Side-chain swaps in an antibody Fv against a helix-turn-helix protein

The target was a helix-turn-helix protein from Hyphomicrobiales, or possibly one domain of it: MAGVNVVLGAQLKAARALAGWSQGDLAERSGVGRSTIRNFEAGQSTPQLANLQTLQRTLEAAGVEFTNGDAPGVRYLGPPRDTTA

The starting Fv, with heavy (HC) and light (LC) chains each numbered sequentially, was: VH: QVQLQESGPGLVKPSETLSLTCTVSGYSMKRIGFWGWIRQPPGKGLEWIGSITTGGSTEYNPSLKTRVTISVDTSKNQFSLKLSSVTAADTAVYYCARIGVQFSLEFRQLFEWFIIWGQGTMVTVSS VL: QSALTQPPSASGSPGQSVTISCTGTSSDVSAYKYVSWYQQHPGKAPKLMIYEVTKRPSGVPDRFSGSKSGNTASLTVSGLQAEDEADYYCSSTLSGGVTVFGGGTKLTVL

Every structure and binding effect described here was computed, not measured.

The first mutant made the swap HC F103Y in CDR-H3 of the starting design, which served as the baseline until something bettered it. The phenylalanine lay against target A14 and shared a backbone hydrogen bond with target V74. Predicted binding was essentially unchanged, and the swap was dropped. Tyrosine kept both contacts, suggesting that the ring was sufficient and the hydroxyl added little.

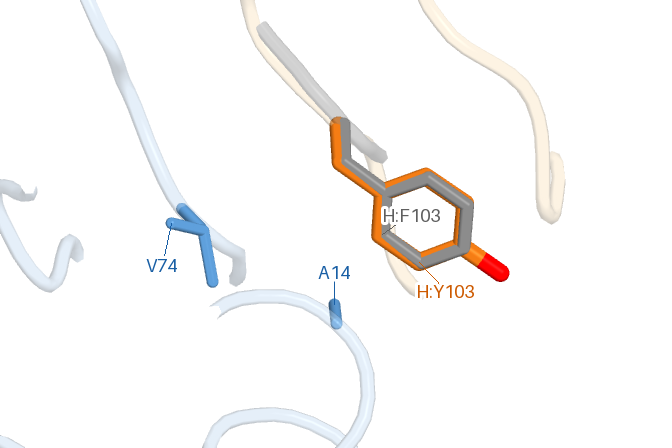
HC F103Y is shown beside target A14 and V74, with the old side chain gray, the new one orange and target residues blue. Throughout, dashed lines are the polar contacts of just the one model drawn; the text goes by what most predictions agree on, which may be fewer bonds.

HC L105H replaced a CDR-H3 leucine that nestled among target A10, Q11, P72 and G73 and formed a backbone hydrogen bond with P72. The calculation strongly disfavored it, so leucine stayed. The complex could not be modelled reliably, leaving the new contacts unknown. A flat, polar ring was probably a poor match for this niche between a target helix and loop.

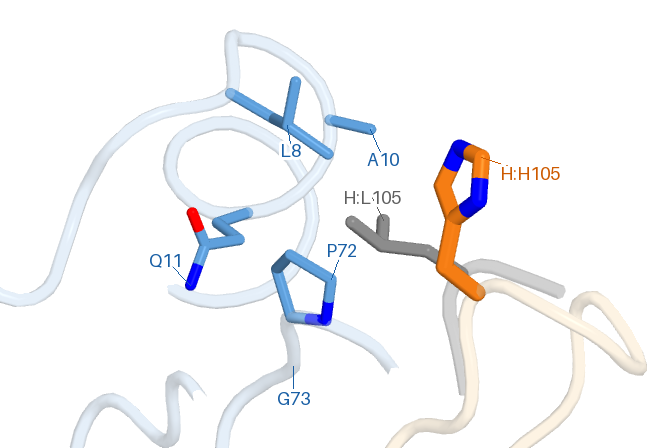
HC L105H is shown with target L8, A10, Q11, P72 and G73.

The next mutant paired LC K33N in CDR-L1 with LC K55T in CDR-L2. The first lysine grazed target D70, and the second sat near the like charge of target R75. The pair came out level in the prediction and was not kept. Neither new residue held a contact with the target, although HC R31 settled against target P79. Any repulsion relieved at target R75 may have been small, or offset by the other swap.

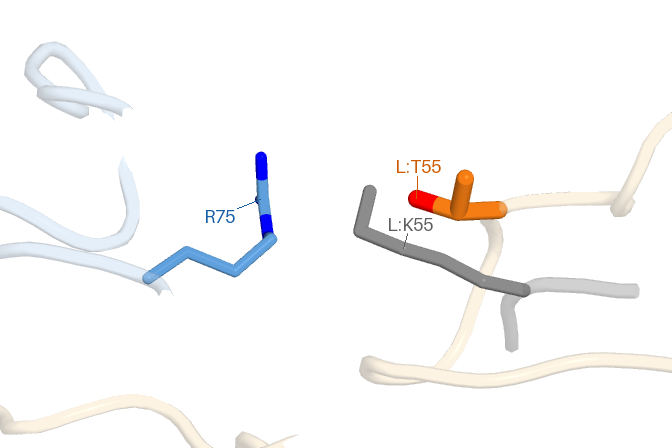
LC K55T is shown near target R75.

HC R31I in CDR-H1 was tried together with HC S104Y in CDR-H3. The arginine only brushed target P79, as the serine did target P72. This combination was predicted to diminish binding and was discarded. No dependable arrangement of the complex emerged, so contacts could not explain the loss, and neither swap could be blamed alone.

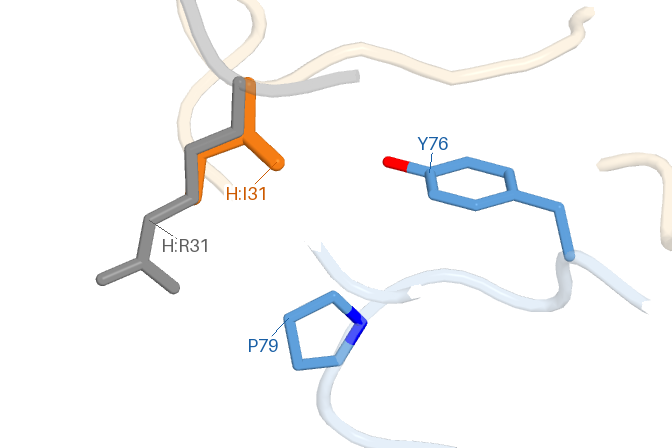
HC R31I is shown with target Y76 and P79.

HC I32R changed a CDR-H1 isoleucine that rested on target A19 and Y76 and hydrogen-bonded to Y76 through its backbone. It was expected neither to help nor to hurt, and the baseline stood. Arginine preserved those contacts, reached target G20 and added hydrogen bonds to the backbone of target A17 and L18. The cost of ordering a long, charged side chain and stripping away its water may have cancelled the gain.

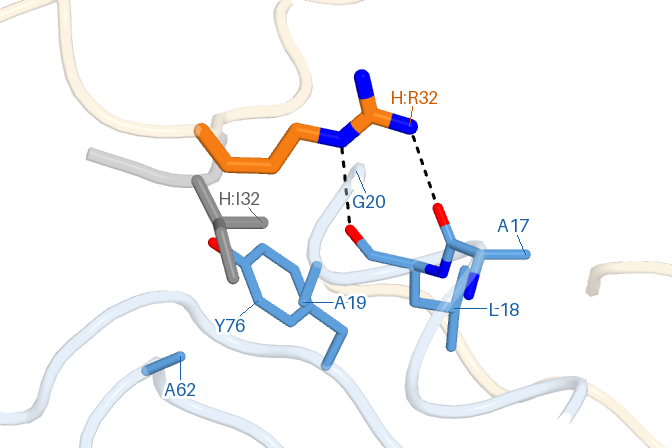
HC I32R is shown among target A17, L18, A19, G20 and Y76.

At the base of CDR-H3, HC R98Y replaced an arginine that hydrogen-bonded to the backbone of target L77. The calculation had no real preference, so the swap was set aside. Tyrosine bonded to the backbone of target L77 and G78 and also leaned on L77. It seemed to offer a different but roughly equivalent way of holding this loop.

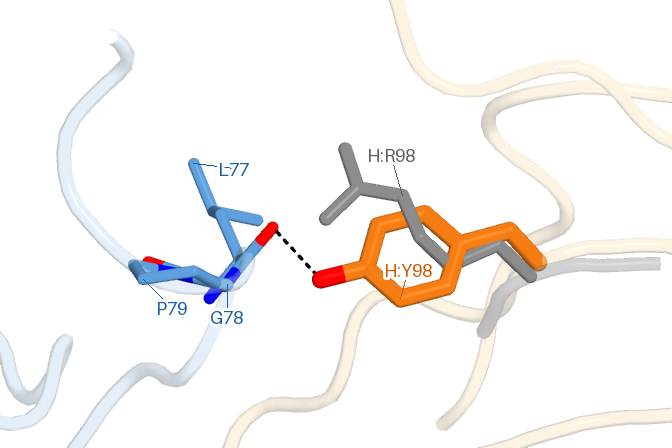
HC R98Y is shown alongside target L77, G78 and P79.

HC Q102Y altered a CDR-H3 glutamine that hydrogen-bonded to target T67 and lay against target R75. The mutant came out neither ahead nor behind in the prediction and was not carried forward. Tyrosine retained the bond to T67, added one to the backbone of target A71 and spread across target T67, G73, V74 and R75. Elsewhere, HC R31 met target P79. The broader packing may have been offset by the cost of taking the hydroxyl out of water.

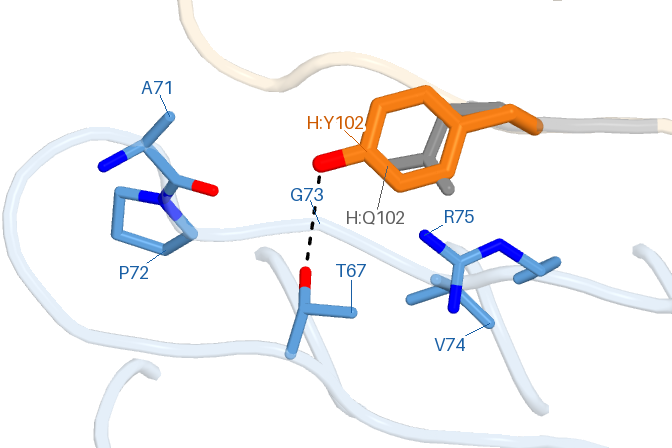
HC Q102Y is shown with target T67 and the stretch from A71 to R75.

HC L105F and HC L110V came together in CDR-H3. HC L105 occupied the niche formed by target A10, Q11, P72 and G73, whereas HC L110 scarcely reached target L18. The pair was expected to hurt binding severely, and both leucines remained. There was no trustworthy model of the new contacts. Given the histidine result, a ring that fitted poorly at HC 105 was a plausible cause, though HC L110V could have contributed.

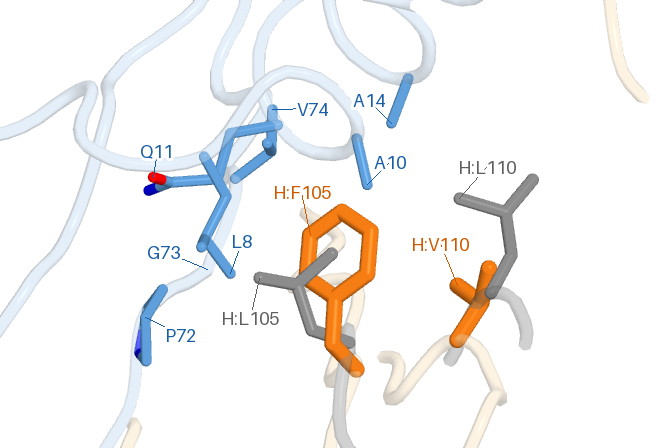
HC L105F and HC L110V are shown with target residues including A10, Q11, A14, P72 and G73.

HC I115S put a small polar residue in place of a CDR-H3 isoleucine that touched target L77. Predicted binding hardly moved, and the baseline was retained. Serine made no lasting contact with the target. The lost packing was perhaps dispensable because HC W113 also covered target L77.

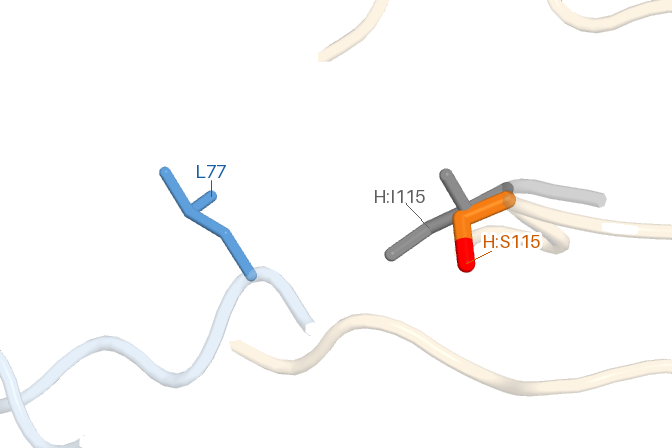
HC I115S is shown next to target L77.

HC Q102F returned to the glutamine that bonded to target T67 and rested on target R75. This swap was predicted to boost binding, and the mutant became the baseline. Phenylalanine gave up the hydrogen bond but covered the target strand residues T67, G73, V74 and R75. Because glycine has no side chain, G73 likely left a flat place for a ring. Tyrosine had covered the same residues without a gain, suggesting that the patch preferred a ring with no polar tip.

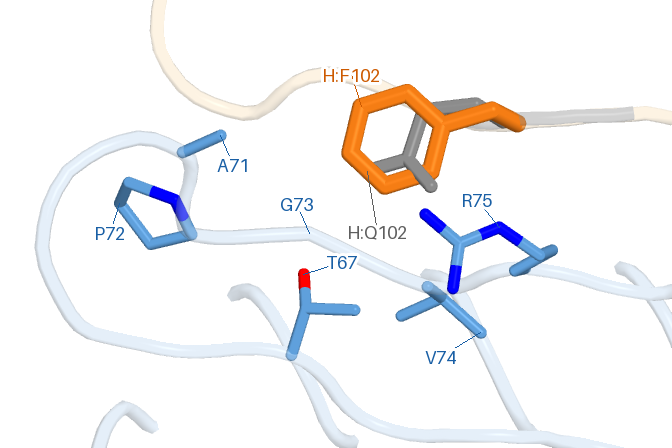
HC Q102F is shown with target T67, A71, P72, G73, V74 and R75.

In CDR-H1, HC G26E introduced an acid where glycine had made only glancing contact with target D82. The calculation neither favored nor disfavored it, so glycine was kept. The glutamate found no stable partner on the target and probably stayed in solvent, where its charge mattered little.

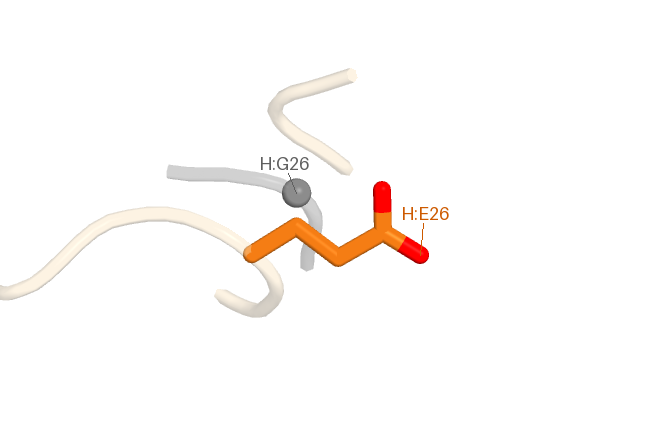
HC G26E is shown with no target residue near enough to be drawn.

HC F102R exchanged the ring lying across target T67, G73, V74 and R75 for a flexible, positive side chain. It came out far behind in the prediction, and phenylalanine stayed. The Fv could not be placed on the target with any certainty. Likely reasons were the loss of flat packing and the arrival of a positive charge beside target R75, a charge that glutamine, tyrosine and phenylalanine all lacked.

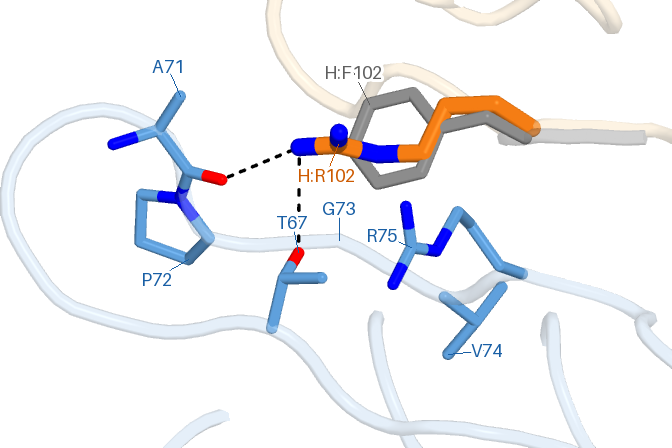
HC F102R is shown near target T67 and residues A71 through R75.

HC R31N shortened and neutralized a CDR-H1 arginine that, in this baseline, lay against target P79. The swap was expected to help binding and joined HC Q102F in the baseline. Asparagine had no persistent contact with the target, so the contacts did not explain the gain. An effect on the shape of CDR-H1 was possible. The earlier isoleucine offered no clean comparison, having arrived with a second swap.

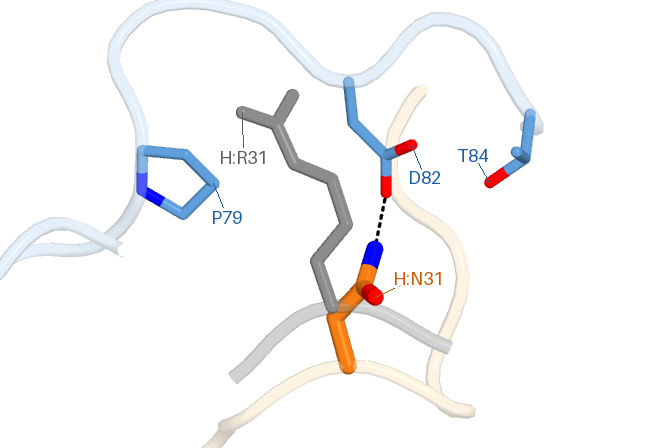
HC R31N is shown with target P79, D82 and T84.

Another mutant combined HC I32K with HC I115Y. HC I32 touched target L18, A19 and Y76, with a backbone hydrogen bond to Y76, while HC I115 touched target L77. The prediction was about even, and neither swap was adopted. Lysine lost L18 but kept the rest, and tyrosine stayed against L77 while bonding to its backbone. HC N31 also gained contact with target P79, and HC Y27 lost its hydrogen bond to target Y76. These gains and losses may have balanced.

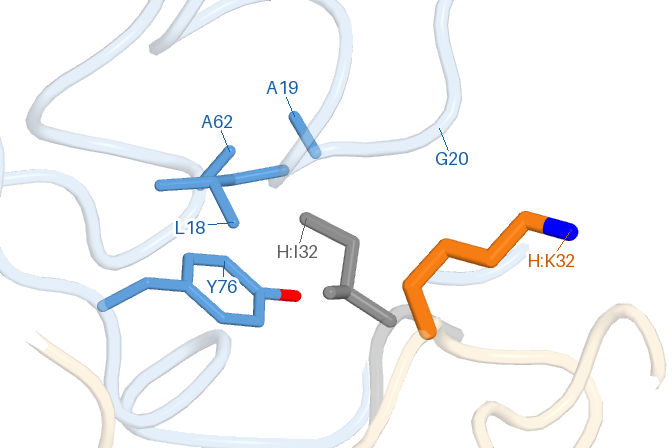
HC I32K is shown among target L18, A19, G20, A62 and Y76.

HC R98H revisited the CDR-H3 arginine that bonded to the backbone of target L77. The calculation favored histidine, which entered the baseline. It only skimmed target Y76 and G78 in this model, too little to account for the improvement. A compact, mostly neutral ring may have fitted the base of the loop better than the longer arginine or tyrosine.

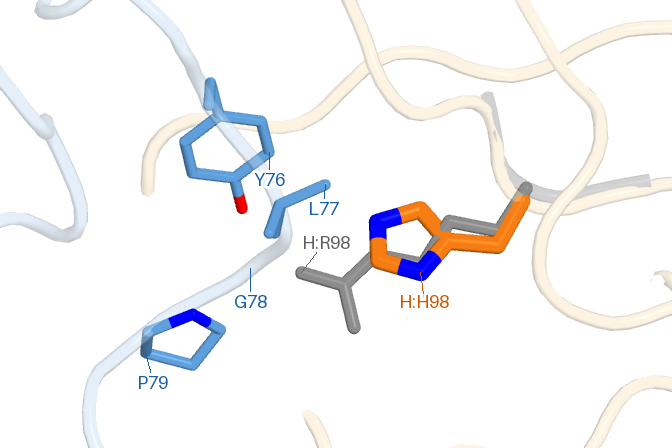
HC R98H is shown beside target Y76, L77, G78 and P79.

HC T53L in CDR-H2 was paired with HC L105I in CDR-H3. The threonine had no regular contact with the target, while the leucine sat against target A10, Q11 and P72 and shared a backbone hydrogen bond with P72. The mutant came out ahead in the prediction, and both swaps were kept. HC L53 still made no lasting target contact, and HC I105 reproduced the old contacts, leaving the gain unexplained. Beta-branched isoleucine might have steadied an extended backbone, or HC L53 might have improved packing within the Fv, but neither was tested alone.

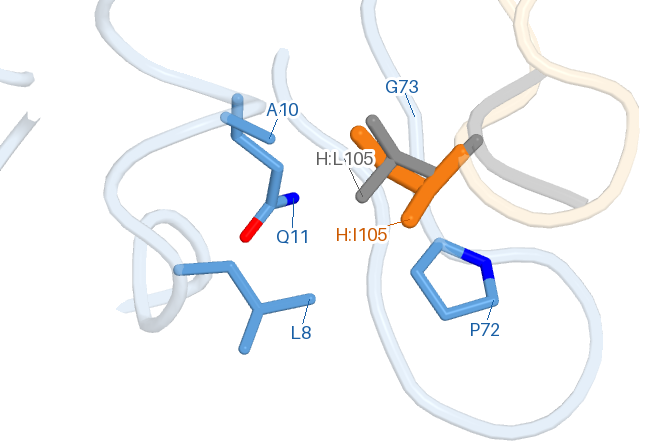
HC L105I is shown with target L8, A10, Q11, P72 and G73.

The best design overall carried HC R31N, T53L, R98H, Q102F and L105I. Together they were predicted to boost binding greatly over the start, and the interface was modelled with confidence. Its sequence was: VH: QVQLQESGPGLVKPSETLSLTCTVSGYSMKNIGFWGWIRQPPGKGLEWIGSILTGGSTEYNPSLKTRVTISVDTSKNQFSLKLSSVTAADTAVYYCAHIGVFFSIEFRQLFEWFIIWGQGTMVTVSS VL: QSALTQPPSASGSPGQSVTISCTGTSSDVSAYKYVSWYQQHPGKAPKLMIYEVTKRPSGVPDRFSGSKSGNTASLTVSGLQAEDEADYYCSSTLSGGVTVFGGGTKLTVL

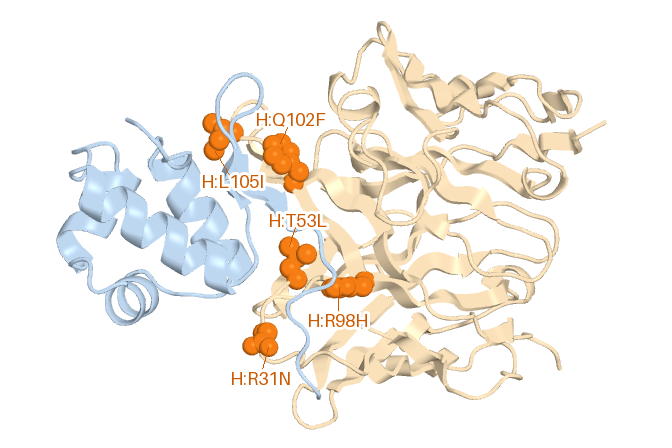
The whole final complex is shown with the target pale blue, the Fv pale orange and the side chains that differ from the start as orange spheres.

The predictions favored a binder that laid CDR-H3 along the target's strand, with HC V101, F103 and I105 pairing backbone to backbone with target Y76, V74 and P72, respectively. Along that stretch, HC 102 did best with a nonpolar aromatic ring over target T67 and G73 to R75. HC 105 suited a branched aliphatic side chain against target A10, Q11 and P72, and HC 103 accepted phenylalanine or tyrosine against target A14.

Around this core, the final model placed hydrophobic HC I32 and F34 against target L18 and Y76, and HC W113, HC I115 and LC Y51 against target L77, while acidic LC E52 formed a salt bridge with target R75. Of these positions, only HC 32 and 115 were varied, and both tolerated quite different side chains. The calculation also preferred asparagine to arginine at HC 31, and histidine at HC 98, which in the final model touched and hydrogen-bonded to target Y76.

The predictions argued against a positive charge at HC 102, against rings at HC 105 (most directly histidine), and against combining HC R31I with S104Y. Extra hydrogen bonds did not reliably improve predicted binding, which appeared to depend more on well-fitted nonpolar side chains along the paired backbone.